Student: A phenylalanine on a strand, flanked by glycine and threonine, marks our site on the iron-sulfur cluster insertion protein ErpA.

The target sequence is: MNVVFTESAANQAKVILAGEGDDKLNVRCFIQGGGCSGFQYGFTLDSIKEDDWIFETNGAKLLIDPMSGVYFKDATIDYVNDPLKGSMFIINNPNAKSTCGCGSSAAF

The starting nanobody is: DVQLQESGGGLVQAGGSLRLSCAASGSIFFYFYVGWWRQAPGKEREFVARILSSGRTRLADSVKGRFTISIDSAENTLALQMNRLKPEDTAVYYCFAYSLPRYWGQGTQVTVSS

Predicted structure:
């Protein structure tokens, strides 16, 4: 499974994790049912679990559970600065047929 | 741009309970964590509680054992259950979502009378 965890996303993950003060935490990206398009993306801070997919960039780890991983093949996890919408993590997911305007939901 | 809307504030007697809710314009799971801060008159904003979508929580020492933070994934809302309220809990309570920068709600007033 190929997932791109960009340097921009990794650098921001480091900033967030440094502010948390718990060295067991890493960024987790996941998907679950619900939302306006049928599935919701999510980001959280979590410890590594036995069956996680782990993607490392610049010393930061991105965790994806195996059930979510089915939906993230060839996806890009990025961090962008939009002057109008603010700075945010985004997901470019070629597996999605559509994405809602806020970027938090997708159809497959 | 993210919008957060608090509800559930009000006037309550000391020893009473309130439940605050926060609705977000997008999925609440899109953020690294969500939580509550409060600001009493003449004081700096102070941390109250935060929760990860995994369910892991952190609460300020001043509210541990009295407040519970939770996410209702079915309703896409963040909640703060506040029990055994004290006059020093009187403040404007702000919902926040963290992804850098932090996003804040408008605030909801909680007043605890003796």
């Amino acid at each position: 499974m190929n997932v791109v965890f960009t340097e921009s996303a990794a650098n921001q993950a480091k900033v967030i994790l440094a502010g948390e003060g718990d060295d067991k935490l890493n960024v987790r990206c996941f998907i679950q049912g619900g939302g306006c398009s049928g599935f919701q993306y999510g980001f959280t801070l979590d410890s590594i679990k036995e069956d996680d997919w782990i993607f490392e960039t610049n010393g930061a780890k991105l965790l994806i559970d195996p059930m979510s991983g089915v939906y993230f093949k060839d996806a890009t996890i990025d961090y962008v600065n939009d002057p109008l919408k603010g700075s945010m993590f985004i997901i470019n997911n070629p597996n999605a047929k559509s994405t809602c305007g806020c970027g938090s939901s997708a159809a497959f | 741009d993210v919008q957060l809307q608090e509800s559930g504030g009000g006037l309550v007697q000391a020893g009473g309970s309130l439940r605050l809710s926060c609705a977000a314009s997008g999925s609440i799971f899109f953020y690294f964590y969500v939580g509550w801060w409060r600001q009493a008159p003449g004081k700096e904003r102070e941390f109250v509680a935060r929760i990860l979508s995994s369910g892991r929580t952190r609460l300020a020492d001043s509210v541990k054992g009295r407040f519970t933070i939770s996410i209702d994934s079915a309703e896409n809302t963040l909640a703060l259950q506040m029990n055994r309220l004290k006059p020093e809990d009187t403040a404007v309570y702000y919902c926040f979502a963290y992804s850098l920068p932090r996003y804040w709600g408008q605030g909801t007033q909680v007043t605890v009378s003796s």

Tutor: That is target F43. Numbering runs sequentially along each chain, without an antibody scheme, and every mutation is in the binder. None of these binders has been made or tested; structures and binding effects alike are predictions.

Student: Should I prioritize F to M at position 32, L to N at 52 and L to M at 100?

Tutor: No, predicted binding falls. This candidate alters all three binding loops, but neither it nor the start docks convincingly, so contacts cannot explain why.

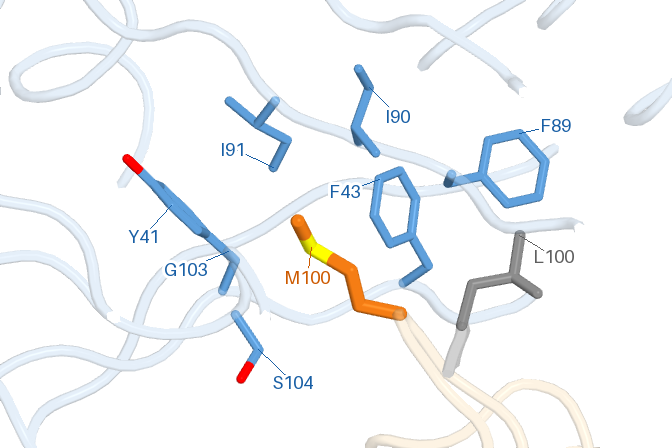
L to M at position 100 near target F43, F89 and I91, with the old side chain gray, the new one orange and target residues blue. Each close-up shows one of several predicted models, with close polar atoms joined by dashes; the text counts only contacts that most of the models share.

Student: Would R to Q at position 50 and L to K at 52 strengthen the grip?

Tutor: No, the modelled grip weakens. A positive charge moves along CDR2, with no reliable placement on ErpA.

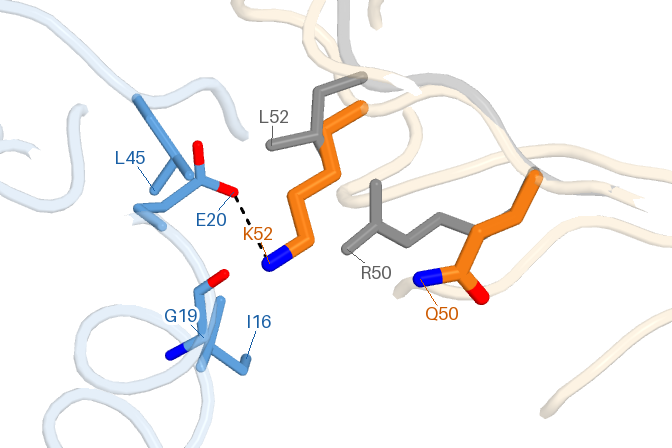
R to Q at position 50 and L to K at 52, with target I16, G19, E20 and L45.

Student: True or false: S to F at position 27 and S to D at 53 would favor binding.

Tutor: False; predicted binding is about the same. Adding a ring to CDR1 and an acid to CDR2 leaves the pose uncertain.

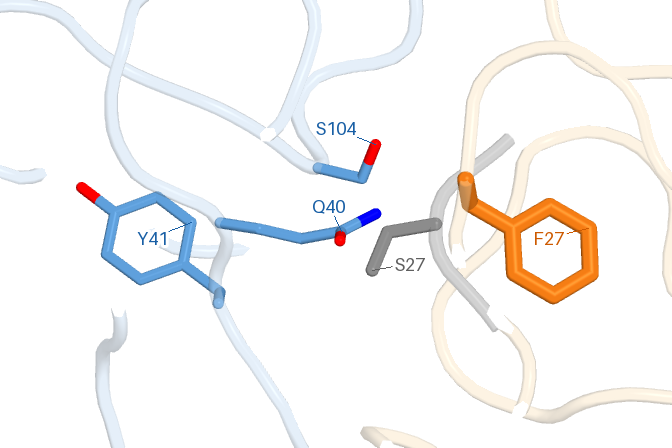
S to F at position 27, with target Q40, Y41 and S104.

Student: How do Y to H at position 33, S to T at 99 and L to Y at 100 change affinity?

Tutor: They are expected to lower it. CDR1 gets a smaller ring and CDR3 gains bulk, without trustworthy contacts to interpret.

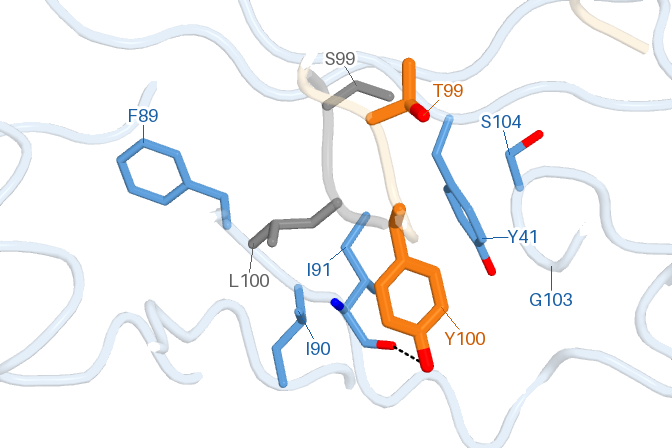
S to T at position 99 and L to Y at 100, with target Y41, F89 and I91.

Student: Are G to K at position 26, F to L at 32 and R to L at 50 likely to strengthen binding?

Tutor: No, they are predicted to weaken it. CDR1 gains a charge and CDR2 loses one, but the docking is unresolved.

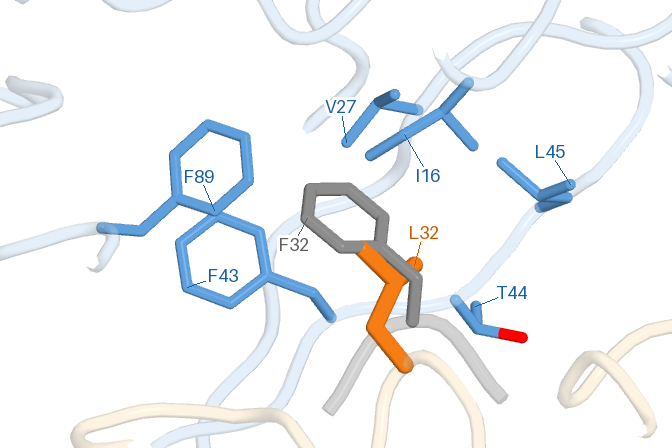
F to L at position 32, with target I16, F43 and L45.

Student: Should I prioritize S to Q at position 27, F to D at 29 and Y to I at 98?

Tutor: No, computed binding drops. Two aromatic rings go, though what they might touch is unclear.

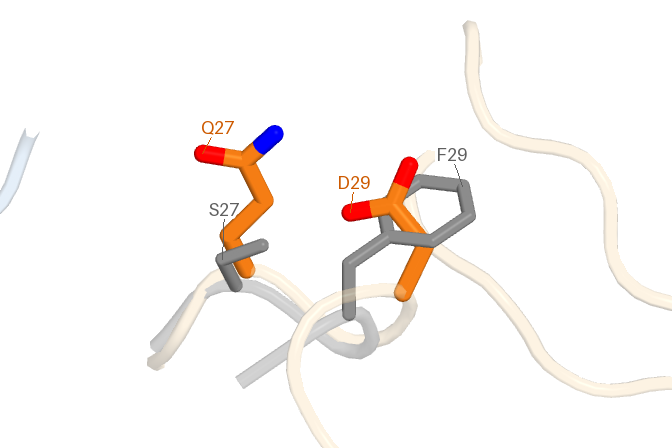
S to Q at position 27 and F to D at 29, with no target residue close enough to draw.

Student: Would F to N at position 29, Y to I at 31 and L to Y at 52 tighten the grip?

Tutor: No, the predicted grip loosens. Aromatic bulk shifts from CDR1 to CDR2 without yielding a credible complex.

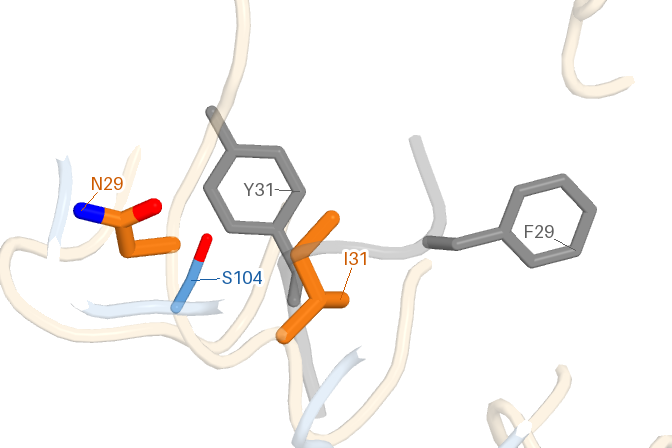
F to N at position 29 and Y to I at 31, with target S104.

Student: True or false: F to S at position 29, F to M at 30 and L to M at 100 would favor binding.

Tutor: False; modelled binding hardly moves. Two rings leave and flexible methionines arrive, with the placement still doubtful.

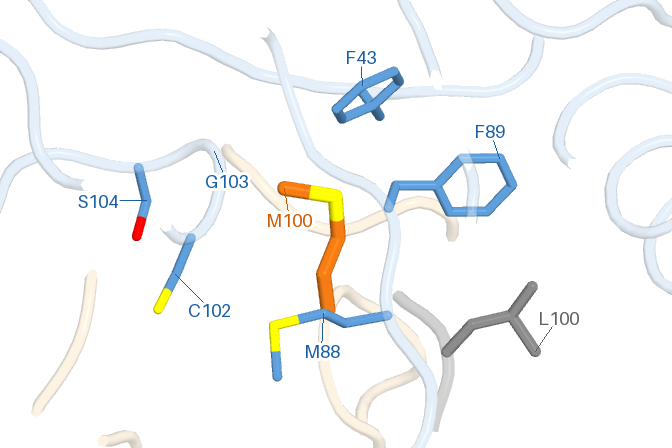
L to M at position 100, with target F43, M88 and F89.

Student: How do Y to E at position 31, S to L at 54 and Y to H at 98 change affinity?

Tutor: Predicted affinity stays roughly level. Two tyrosines become more polar residues, and no dependable interface emerges.

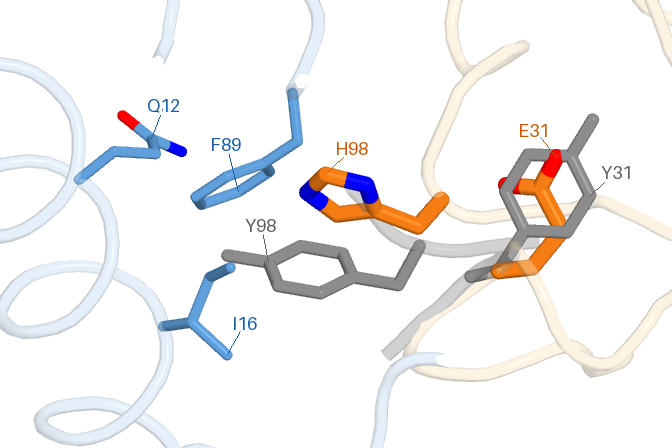
Y to E at position 31 and Y to H at 98, with target Q12, I16 and F89.

Student: Are F to W at position 30 and R to W at 50 likely to strengthen binding?

Tutor: No, weaker binding is expected. Tryptophans need room, but without a settled pose, crowding is only a guess.

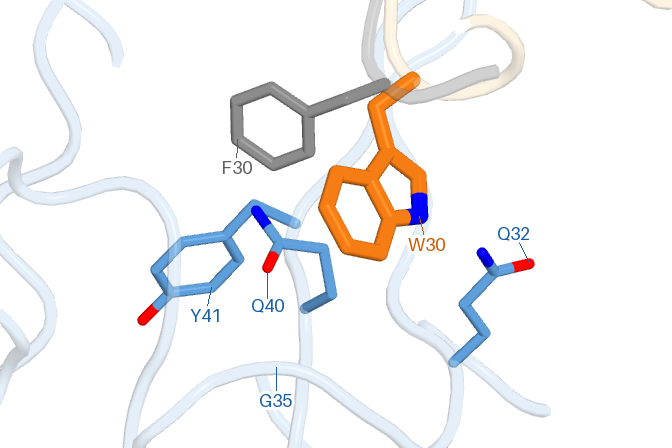
F to W at position 30, with target Q32, G35, Q40 and Y41.

Student: Should I prioritize G to H at position 26, F to Y at 32 and Y to F at 33?

Tutor: No, predicted binding declines. CDR1 loses a flexible glycine and moves a hydroxyl between neighboring rings; its contacts remain unknown.

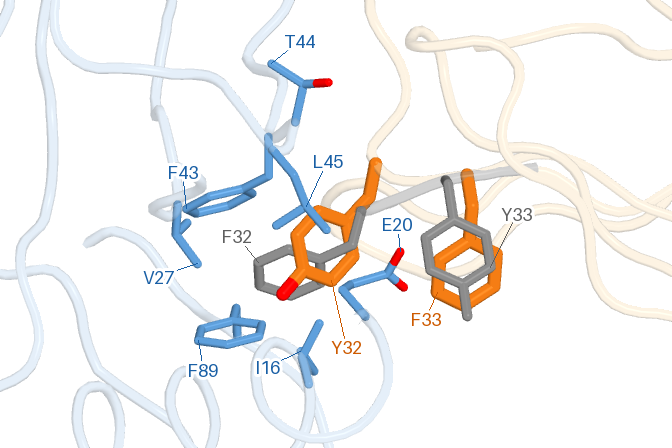
F to Y at position 32 and Y to F at 33, with target I16, E20 and F43.

Student: Would F to S at position 29, F to M at 32 and S to P at 53 strengthen the grip?

Tutor: No, the computed grip weakens. Proline restricts the backbone, but the structure is too uncertain to assign blame. The start remains the running best.

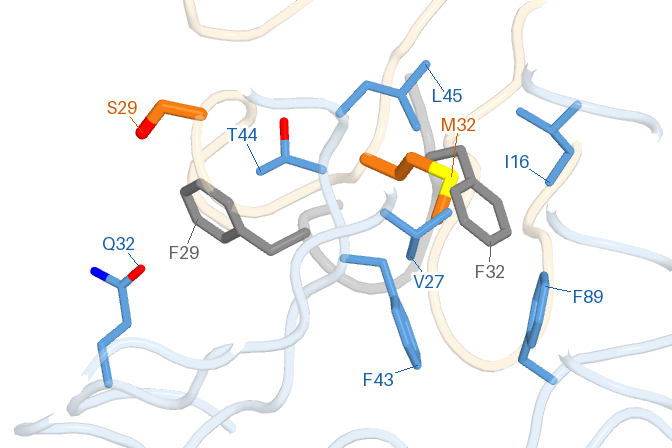
F to S at position 29 and F to M at 32, with target I16, Q32 and F43.

Student: True or false: F to R at position 29 and P to H at 101 would favor binding.

Tutor: True, predicted binding improves, and a credible pose appears. Binder R29 hydrogen-bonds to target Q32, while binder H101 rests against target M88 and bonds to the backbone of target C102. Neither old side chain can donate a hydrogen bond, which may explain the gain, though neither mutation is isolated. Both carry forward into the running best.

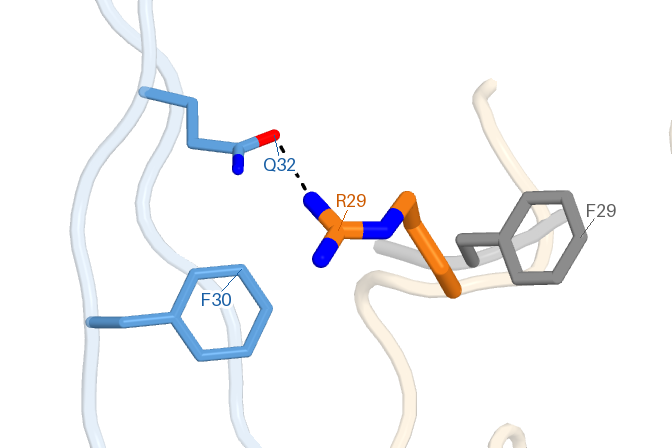
F to R at position 29, with target F30 and Q32.

Student: How do F to W at position 30, F to T at 32 and H to M at 101 change affinity?

Tutor: Predicted affinity falls sharply, and the pose becomes unreliable again. In the running best, binder F30 lies against target F30, Q32, Q40 and G42. Binder F32 nestles among target I16, V27, F43, T44, L45 and F89, and both binder residues pair their backbones with target F43.

Threonine may be too small and polar for that greasy patch, tryptophan may fit poorly, and methionine lacks histidine's hydrogen-bonding ring. Any could contribute, and none is kept.

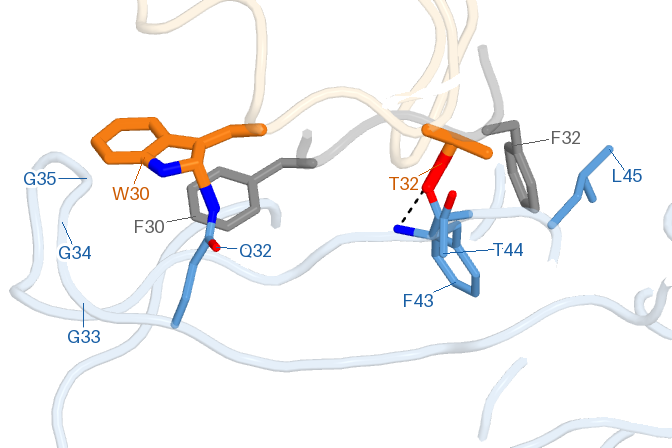
F to W at position 30 and F to T at 32, with target Q32, F43, T44 and L45.

Student: On this running best, are F to M at position 32, L to N at 52 and L to M at 100 likely to strengthen binding?

Tutor: Yes, the predicted gain is large, and all three carry forward. Binder M32 keeps the hydrophobic patch, apart from target F89. Position 52 trades leucine's contact with target L45 for asparagine's packing and hydrogen bond with target E20. Binder M100 retains target F43, F89 and S104, including backbone pairing with F89, and also reaches I90, I91 and G103.

Elsewhere, binder Y31, S53 and R56 gain hydrogen bonds to target T44, L45 and G21, respectively. Binder R29 loses its bond to target Q32, and binder F30 leaves target Q32 and Q40.

Flexible methionines plausibly mold to the nonpolar surfaces, while an amide suits the glutamate, but the credit is shared. These same mutations lower predicted binding on the starting design, so their benefit apparently depends on binder R29, H101 or both.

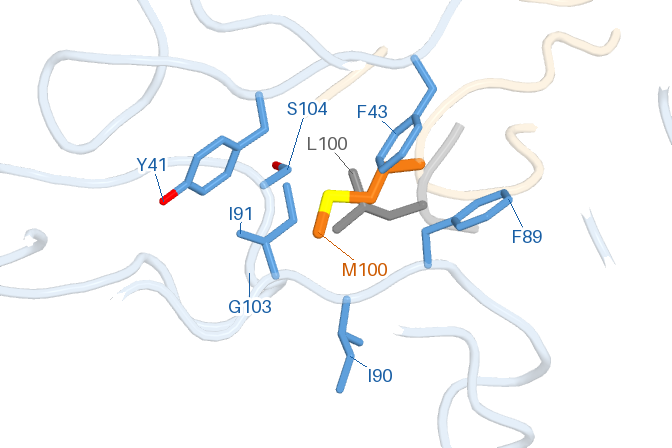
L to M at position 100, with target F43, F89, I90, I91, G103 and S104.

Student: Should I prioritize Y to D at position 98 and S to G at 99?

Tutor: No, modelled binding falls, so the running best stands. Binder Y98 hydrogen-bonds to target Q12 and leans on target I16, whereas aspartate finds no lasting partner. Binder S99 bonds to the backbone of target F43, whereas glycine only grazes target F43 and F89. Aspartate probably lacks the necessary reach and nonpolar surface, and glycine has no hydroxyl.

Binder M100 picks up target Y41, but binder R50, R56 and R102 lose their bonds to target G19, G21 and Y79, suggesting that the disturbance spreads.

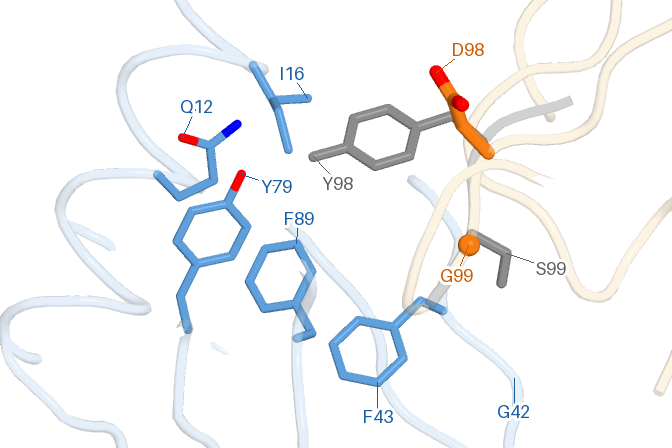
Y to D at position 98 and S to G at 99, with target Q12, I16, F43 and F89.

Student: Would R to K at position 29, S to T at 54 and H to A at 101 strengthen the grip?

Tutor: Yes, the predicted grip strengthens, and this candidate becomes the running best. Binder R29 only brushes target T44, and lysine makes no persistent contact. Binder T54 touches target L25 as serine does, perhaps fitting better with its extra methyl. Binder A101 keeps target M88 but gives up C102.

The backbones of binder D1 and F30 gain bonds to target S104 and T44, respectively. Binder Y31 and R56 lose bonds to target T44 and G21, and binder F30 leaves target F30. These mixed exchanges do not clearly explain the gain.

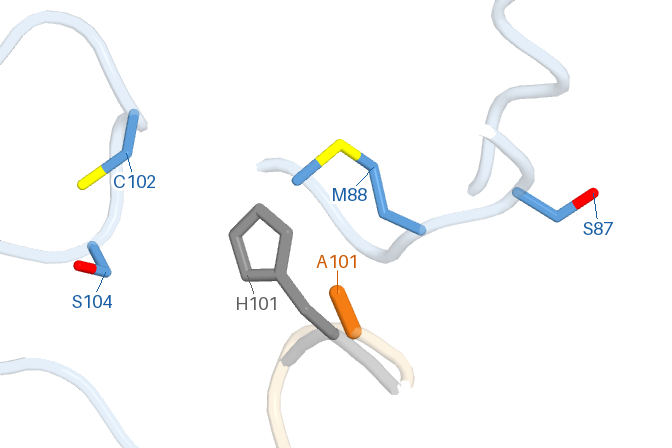
H to A at position 101, with target S87, M88, C102 and S104.

Student: Which design is best overall?

Tutor: That last candidate, predicted to bind far better than the start: DVQLQESGGGLVQAGGSLRLSCAASGSIKFYMYVGWWRQAPGKEREFVARINSTGRTRLADSVKGRFTISIDSAENTLALQMNRLKPEDTAVYYCFAYSMARYWGQGTQVTVSS

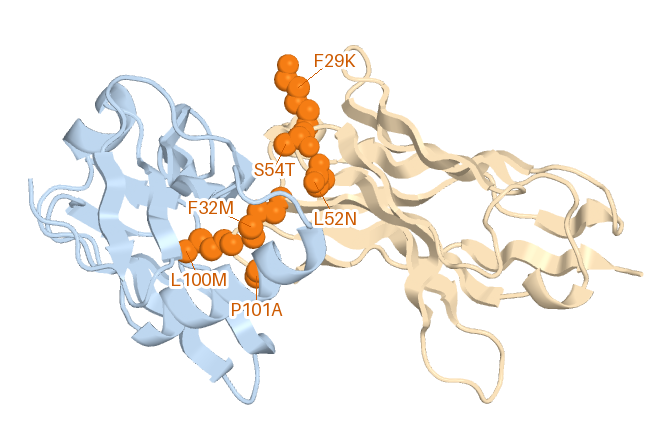
The final complex, with the target pale blue, the binder pale orange and side chains that differ from the start as orange spheres.

Student: What does ErpA want from a binder?

Tutor: The predictions favor flexible hydrophobic side chains around target F43: binder M32 toward target I16 and L45, and binder M100 along target F89 to I91. They favor hydrogen-bond donors around target E20, supplied by binder Y33 and N52, alongside a salt bridge from binder R50. Binder Y98 offers a ring to target I16 and a hydrogen bond to Q12, while the small, polar binder S53 and S99 engage the target strand from F43 to L45. At binder position 101, alanine suffices to touch target M88.

The predictions disfavor combinations that put threonine at binder position 32 and tryptophan at 30, or strip the hydroxyl-bearing side chains from 98 and 99. Every candidate replacing binder R50 also fares worse. These mutations all come in groups, so judge each preference in the context of the surrounding loops.